Interviewer: At the center of this site on the GSKIP domain-containing protein is a strand valine that offers a binder both its backbone and its hydrophobic side chain.

The target sequence is: MAIVPPPIPTFAEDTNQLSQEYGSFLHRVTVDDSDANRLYIKTKENVTLTVEFSSKGWKVCKVEPDDAPLQVKALENEIYEMPEGFLMAASDEFKRLWHESLVMKLSNLTRFGSDDGEEENKALHTCI

The starting nanobody is: QVQLVESVGGLVQPGDSLRLSCAASGPTLIILIMAWFRQVPGKEREFVSHIPSDDSTNYADSVEGRFTISRDSAKRTVYLQMNTLAPEDTAAYYCAASNTYDADGTEAEDYKSWGQGTLVTVSS

The two are predicted to dock like this:
């Protein structure tokens, strides 16, 4: 059986970017052995999210364990445009670390919050 | 499956430097972390260093300050610069990779893909 490239050019790159940006905010990120668009994310609270990326966005397919907090279990079957949406909802520690990261970035920049095009913006897209 | 190919090691003198490289190839899964381990015959594989996808590098205490891990993401290649080599550094060095980012991933069992190993001998 031949290797079939994904229909969208960089699904695997989108999942890799999650670990690059947020790996240290999480306990563990595993890409599925046979589907590069399926991830198993273990939060610092030891909740495991099974998520899938597609042209529709990020779907939270499963939340484990079954006795995870109700507000986290409620994420099941929801679709998010950006991974931060479900990660902040699922993990208080992620939310805290993400907020601290943002504050640090703003304190290092002028109050203009410039992400200036001096650096060429690569075509990095999180929704396709 | 990811295939890992280490550079040729060598025989060096104490105090010398040596640079190992490991190139990952294959039509397969995203590599989230790459690592170096080493093994002296009769002992378990020992963690040396790893470099996760966010470049938050980590080192075993025995090599910190002397060894540097780095990577060239364009080539999917990881390097281990070994300075101030001592006879205690004599070992087979193994490149490893995983599709799992684990914040505490310093155990050999955390890695799914392994190179064949390359021998580094430091004469005394």
């Amino acid at each position: 059986m031949a290797i079939v490239p994904p229909p969208i050019p960089t699904f695997a790159e989108d999942t890799n970017q999650l670990s690059q940006e947020y790996g240290s905010f999480l306990h563990r990120v595993t890409v599925d052995d046979s589907d590069a668009n399926r991830l198993y994310i273990k939060t610092k609270e030891n909740v495991t999210l099974t998520v899938e990326f597609s042209s529709k966005g990020w779907k939270v397919c499963k939340v484990e364990p079954d006795d995870a907090p109700l507000q986290v279990k409620a994420l099941e079957n929801e679709i998010y445009e950006m991974p931060e949406g479900f990660l902040m909802a699922a993990s208080d520690e992620f939310k805290r670390l993400w907020h601290e990261s943002l504050v640090m970035k703003l304190s290092n920049l002028t109050r203009f919050g410039s992400d200036d095009g001096e650096e060429e913006n690569k075509a990095l897209h999180t929704c396709i | 499956q990811v295939q890992l190919v280490e550079s040729v090691g060598g025989l060096v003198q104490p105090g010398d430097s040596l640079r190992l490289s490991c190139a990952a190839s294959g039509p397969t899964l995203i590599i989230l972390i790459m690592a170096w381990f080493r093994q002296v015959p009769g002992k378990e594989r020992e963690f040396v260093s790893h470099i996760p996808s966010d470049d938050s590098t980590n080192y075993a205490d025995s090599v910190e300050g002397r060894f540097t891990i780095s990577r060239d993401s364009a080539k999917r290649t990881v390097y281990l610069q070994m300075n101030t080599l001592a006879p205690e550094d004599t070992a087979a060095y193994y490149c490893a990779a995983s599709n799992t980012y684990d914040a505490d991933g310093t155990e050999a069992e955390d890695y799914k893909s392994w190179g064949q190993g390359t021998l580094v001998t430091v004469s005394s």

How do they meet?

Designer: The structures here are computed, and every binding outcome is inferred from them, not measured. Numbering is sequential along each chain, not by an antibody scheme. That valine is target V31. The binder's CDR3 pairs with its strand and forms salt bridges to target R28 and D33, CDR1 rests against the valine's side chain, and CDR2 reaches a target helix at S19 and Q20. Each candidate modifies the template, the best design so far.

Interviewer: Start with N99F and Y101F in CDR3. Binder N99 hydrogen-bonds to target D33 and the V31 backbone, while binder Y101 touches target G23 and pairs backbones with V29. Is predicted binding stronger or weaker?

Designer: Much weaker, with no reliable pose. Phenylalanine cannot make asparagine's side-chain hydrogen bonds, a plausible cost, though the substitutions aren't separated.

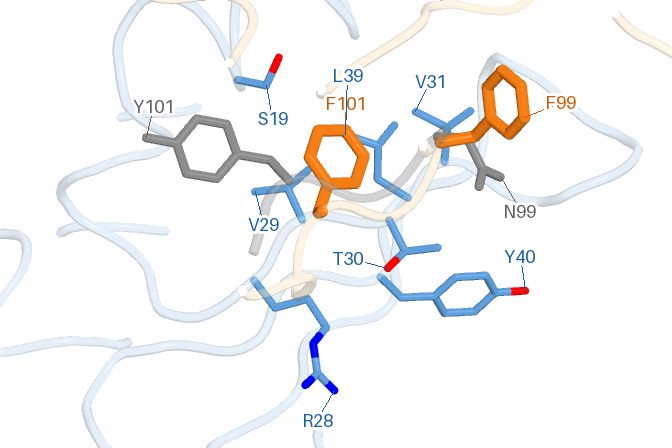
N99F and Y101F are overlaid on the template's pose near target V29 and V31, with old side chains gray, new ones orange and target residues blue. Each close-up shows one of several predicted models, with close polar atoms joined by dashes; the text follows the consensus of the predictions, so the two can differ.

Interviewer: Y101L changes that same tyrosine, and A103I replaces a CDR3 alanine without a consistent target contact. Does the pair raise predicted binding?

Designer: It doesn't; it lowers it sharply, leaving the placement uncertain. A bulky, branched isoleucine might disturb the loop, but neither change is isolated.

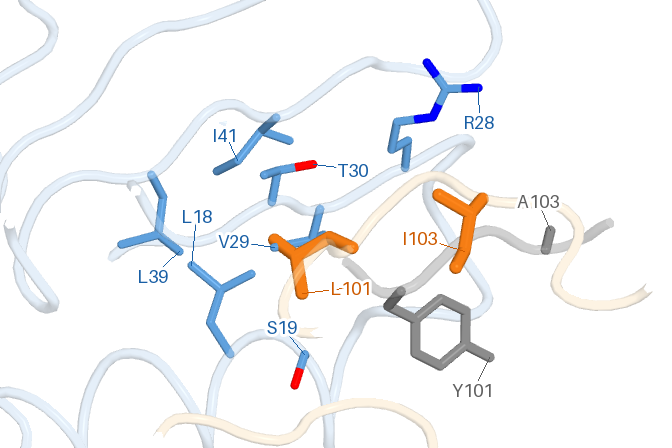
Y101L and A103I are overlaid on the template's pose near target R28, V29 and T30.

Interviewer: Binder P27, in CDR1, also lacks a lasting contact. Would P27V be expected to bind less well than the template?

Designer: Yes, weaker binding is predicted, and no clear pose emerges. Contacts don't explain it; proline's rigidity may help shape CDR1.

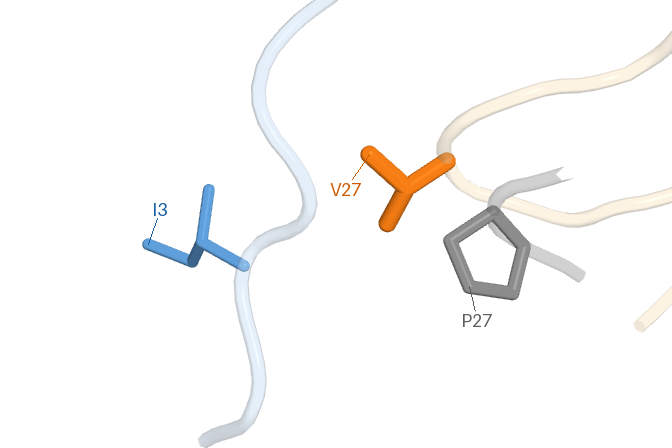
P27V is shown with target I3.

Interviewer: Y101R puts arginine where tyrosine meets target G23 and V29. Would you expect that to help engagement?

Designer: No, predicted engagement seems unaffected, so the template stays. Arginine keeps the contact with target G23 and the backbone bond to V29, suggesting that an aromatic ring isn't required here.

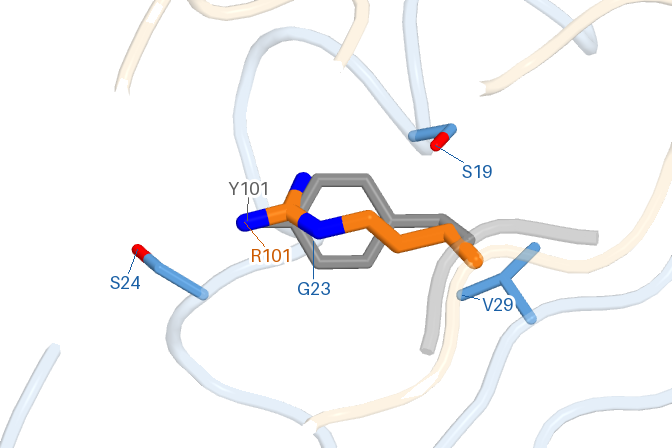
Y101R is shown with target S19, G23, S24 and V29.

Interviewer: N99G removes the side chain that bonds to target V31 and D33, and D102E lengthens the CDR3 acid paired with target R28. Tell me whether they affect binding.

Designer: They seem to: predicted binding weakens greatly, without a dependable pose. Glycine loses the amide and may loosen the loop, while glutamate could misplace the charge. Either might be responsible.

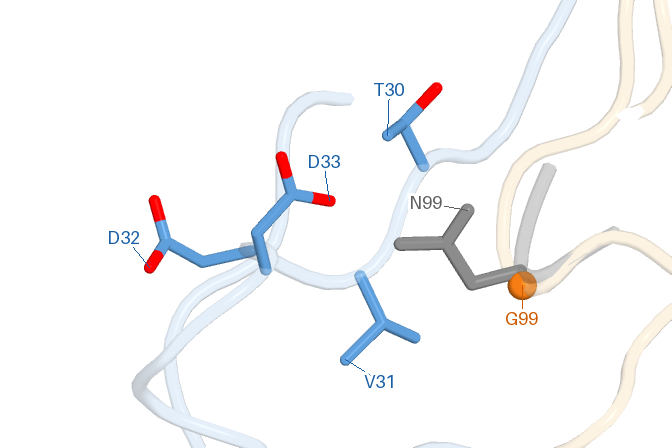
N99G is overlaid on the template's pose beside target T30, V31, D32 and D33.

Interviewer: Binder L32, in CDR1, nestles against target S19, V29 and V31, and binder S53, in CDR2, hydrogen-bonds to that serine. Does L32V with S53Y retain, exceed or fall short of the template's predicted binding?

Designer: It falls far short, and the binder can't be placed with confidence. Valine may not reach the hydrophobic patch, or tyrosine may crowd the helix.

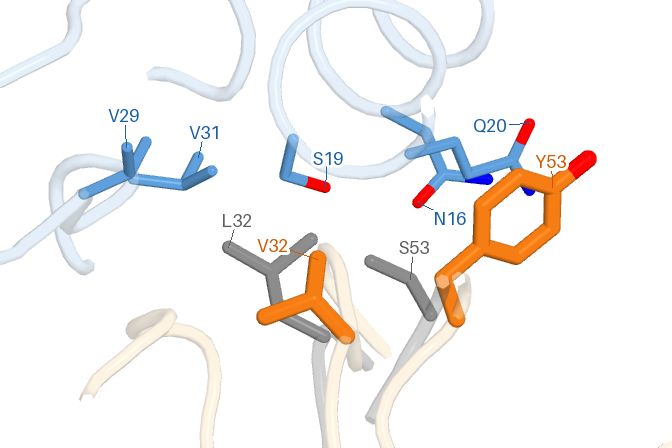
L32V and S53Y are overlaid on the template's pose near target S19, Q20, V29 and V31.

Interviewer: P27M replaces the proline with no regular partner. T100A trims a CDR3 threonine that touches target R28 and T30 and hydrogen-bonds to the latter. Stronger or weaker?

Designer: Weaker, by prediction, with an unsettled pose. Alanine lacks the bonding hydroxyl, but replacing the proline alone is already unfavorable with valine, so T100A can't take all the blame.

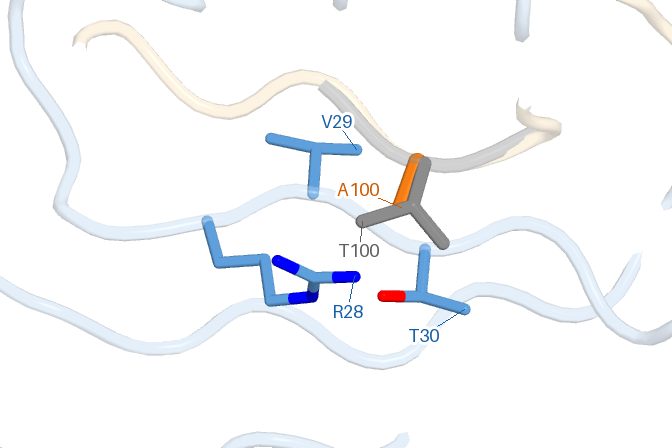
T100A is shown with target R28, V29 and T30.

Interviewer: L29P changes a CDR1 leucine that grazes target D33, and Y101D changes the tyrosine beside target G23 and V29. Say whether they raise predicted binding.

Designer: They don't; they lower it greatly, and no convincing pose remains. Proline could distort CDR1, or aspartate, a poor strand former, could upset CDR3's backbone pairing.

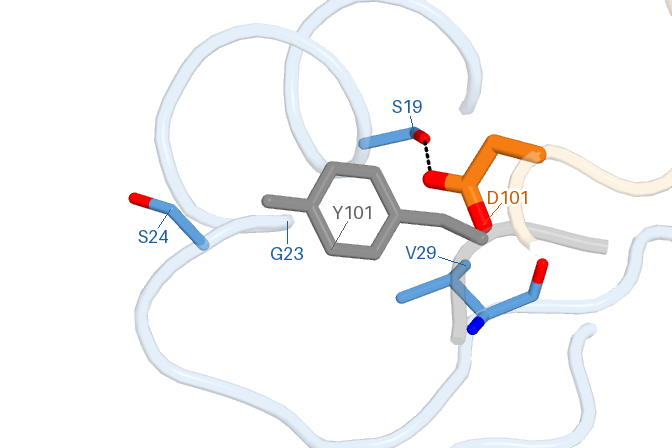
Y101D is shown with target S19, G23, S24 and V29.

Interviewer: S53N swaps the serine bonded to target S19 for asparagine. Would it be expected to bind less well than the template?

Designer: No, better binding is predicted, and this becomes the template. Binder N53 keeps the bond to target S19, adds hydrogen bonds to the side chain and backbone of target N16, and leans on Q20. The longer amide, both donor and acceptor, probably suits this polar helix face.

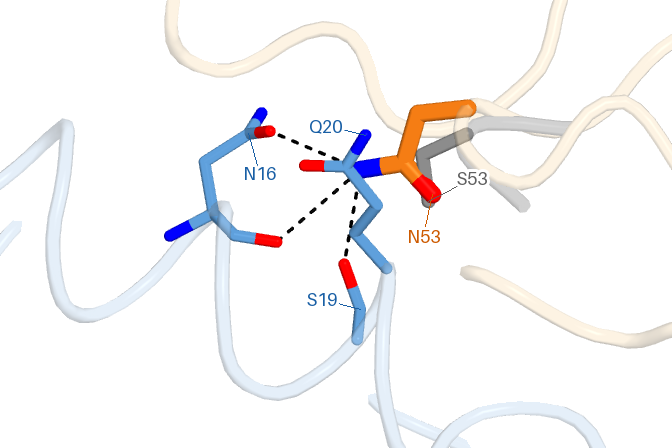
S53N is shown with target N16, S19 and Q20.

Interviewer: In this template, binder I30 in CDR1 rests on target V31, and binder Y101 contacts target S19, G23 and V29. Would you expect I30S with Y101M to help?

Designer: No, the pair is expected to hinder engagement severely, and the pose is unresolved. Serine probably gives up hydrophobic cover over the valine, though methionine's share is unknown.

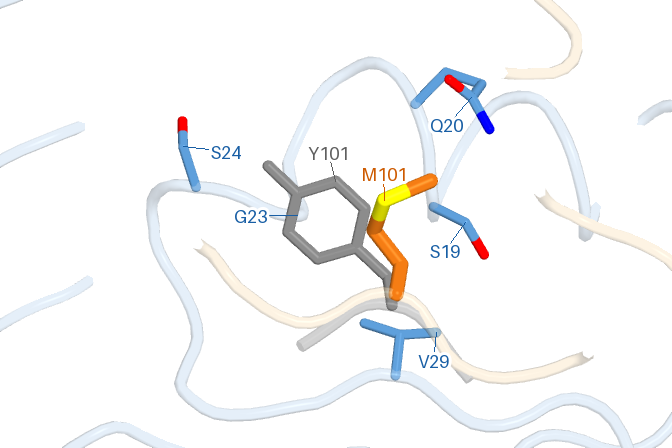
Y101M is shown with target S19, Q20, G23 and V29.

Interviewer: Binder D102 now only brushes target H27 and R28. Does D102Y affect binding?

Designer: It seems to: modelled binding weakens greatly. The tyrosine lies against target R28, but the pose shifts and binder Y101 loses its contact with target S19. Added bulk, or lost charge near the arginine, may be the cause.

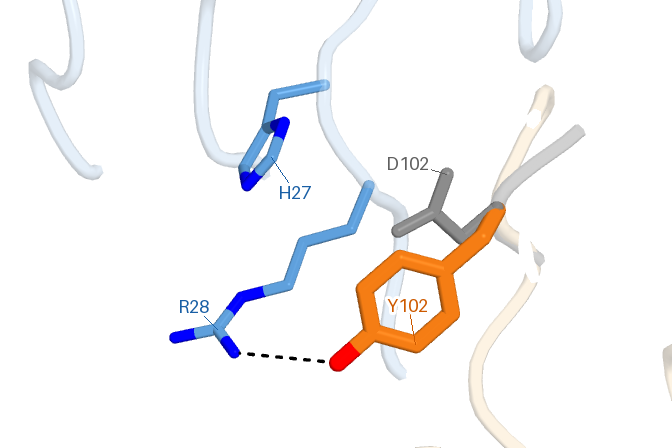
D102Y is shown near target H27 and R28, with the template overlaid on the new pose.

Interviewer: Binder I31, in CDR1, makes only glancing contact with target N16. Does I31D retain, exceed or fall short of the template's predicted binding?

Designer: It falls far short, with no trustworthy placement. So faint a contact doesn't explain that. Isoleucine may support the loop, or a charge may be costly to bury there.

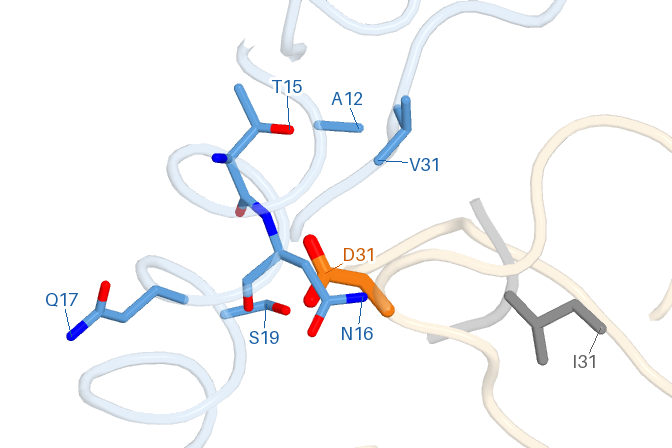
I31D is overlaid on the template's pose near target A12, T15, N16 and S19.

Interviewer: L32P replaces the leucine now lying against target N16, S19, V29 and V31. Pick the word for predicted binding: stronger or weaker?

Designer: Weaker, by a wide margin, and without a settled pose. Proline lacks leucine's reach and constrains the backbone, so it probably disrupts packing between the target's helix and strand.

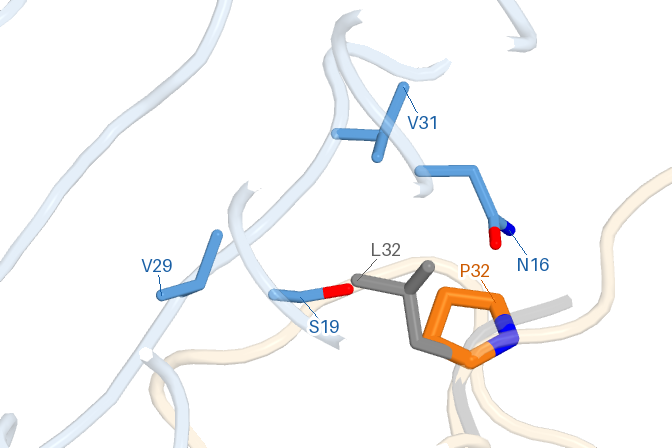
L32P is overlaid on the template's pose near target N16, S19, V29 and V31.

Interviewer: Binder L29 now touches target A12 and bonds through its backbone to target N16, while binder Y101 still meets target S19, G23 and V29. Does L29E with Y101L raise predicted binding?

Designer: It does, and both join the template. Binder E29 only skims target A12 and A36, and binder L101 keeps just the backbone bond to target V29. Binder L32 loses its contact with that valine, and binder N53 loses its bonds to target S19 and the N16 backbone. These thinner contacts don't explain the gain. Y101L also appears in the unfavorable pair with A103I, so context seems to matter, and neither substitution earns sole credit.

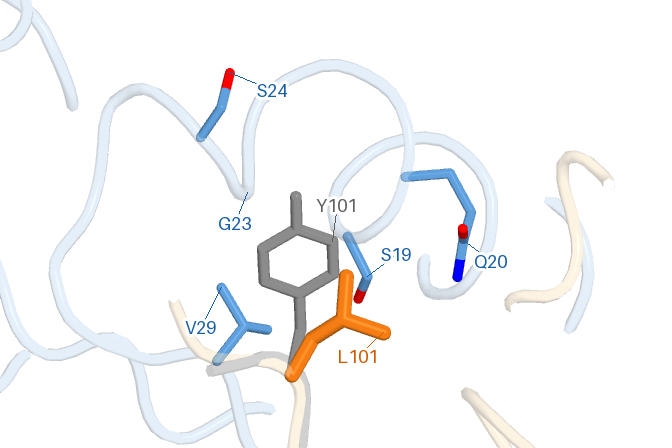
Y101L is shown with target S19, Q20, G23 and V29.

Interviewer: Binder P52, in CDR2, lightly touches target Q20, and binder D102 sits at the fringe of target H27 and R28. Would P52R with D102E be expected to bind less well?

Designer: Yes, much weaker binding is predicted, with the pose in doubt. Arginine could reshape or crowd CDR2. D102E again belongs to an unfavorable pair, but its own effect is unknown.

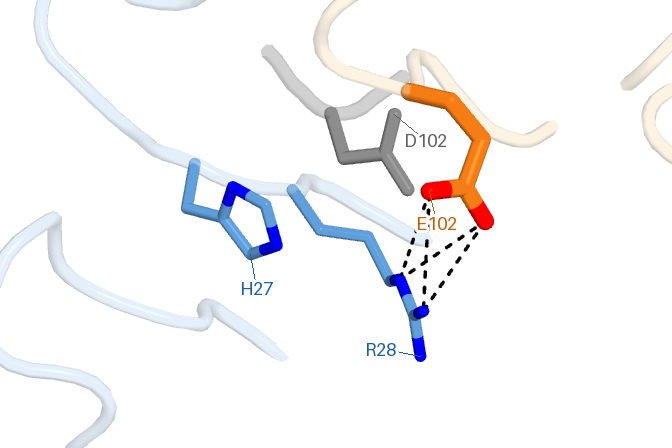
D102E is shown with target H27 and R28.

Interviewer: Binder I30 now contacts target V31, D33 and A36, while binder T100 touches target R28 and hydrogen-bonds to T30. Would you expect I30S with T100V to help engagement?

Designer: No, they are predicted to hinder it greatly. Binder S30 still touches target V31 and bonds to the D32 backbone, but loses D33 and A36. Binder V100 sits against target R28 and T30 without the hydrogen bond. The new polar contact apparently can't offset the lost packing, the lost hydroxyl, or both.

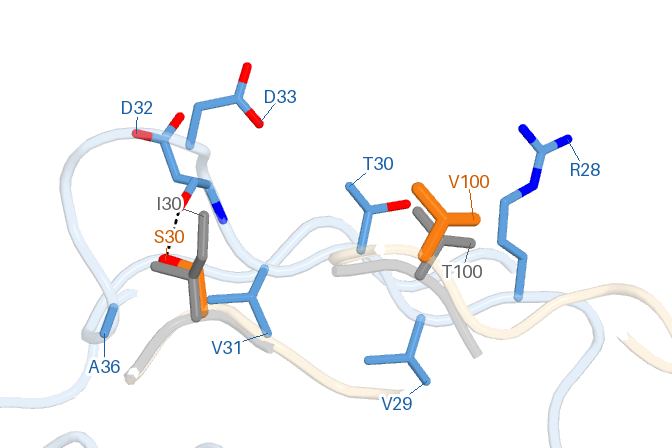
I30S and T100V are shown with target R28, T30, V31, D32, D33 and A36.

Interviewer: Which design comes out best overall?

Designer: The one carrying S53N, L29E and Y101L. It is predicted to bind far better than the start, with moderate confidence in its interface.

Its sequence is: QVQLVESVGGLVQPGDSLRLSCAASGPTEIILIMAWFRQVPGKEREFVSHIPNDDSTNYADSVEGRFTISRDSAKRTVYLQMNTLAPEDTAAYYCAASNTLDADGTEAEDYKSWGQGTLVTVSS

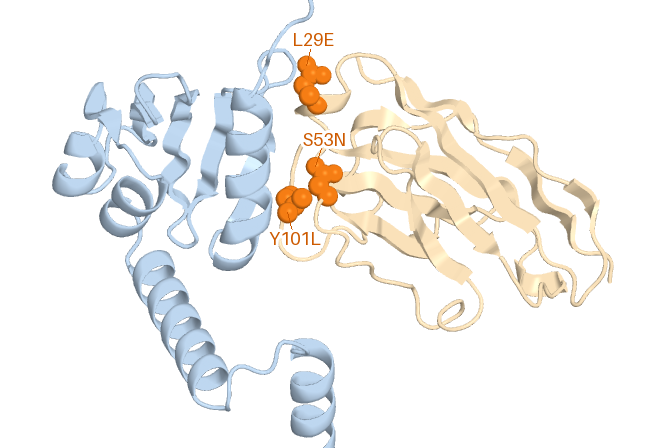
The final complex shows the target in pale blue and the binder in pale orange, with side chains changed from the start as orange spheres.

Interviewer: So what does this target want from a binder?

Designer: Along the target's strand, the predictions favor backbone pairing from binder positions 99 and 101 to target V31 and V29. Polar side chains accompany it: the binder's N99 amide bonds to target V31 and D33, its T100 hydroxyl bonds to target T30, and its K112, never varied, forms a salt bridge with target D33. Position 101 accepts tyrosine, arginine or, alongside E29, leucine.

They also favor hydrophobic side chains at binder I30 and L32 over target V31. At the helix they favor asparagine at binder position 53, facing target N16 and Q20, with binder D54 also meeting that glutamine.

They disfavor proline at binder position 32, aspartate at 31, tyrosine at 102 and valine at 27, so even residues with little contact deserve care. Less certainly, because the evidence comes from paired substitutions, they argue against shrinking binder I30 to serine or stripping the polar groups from N99 and T100.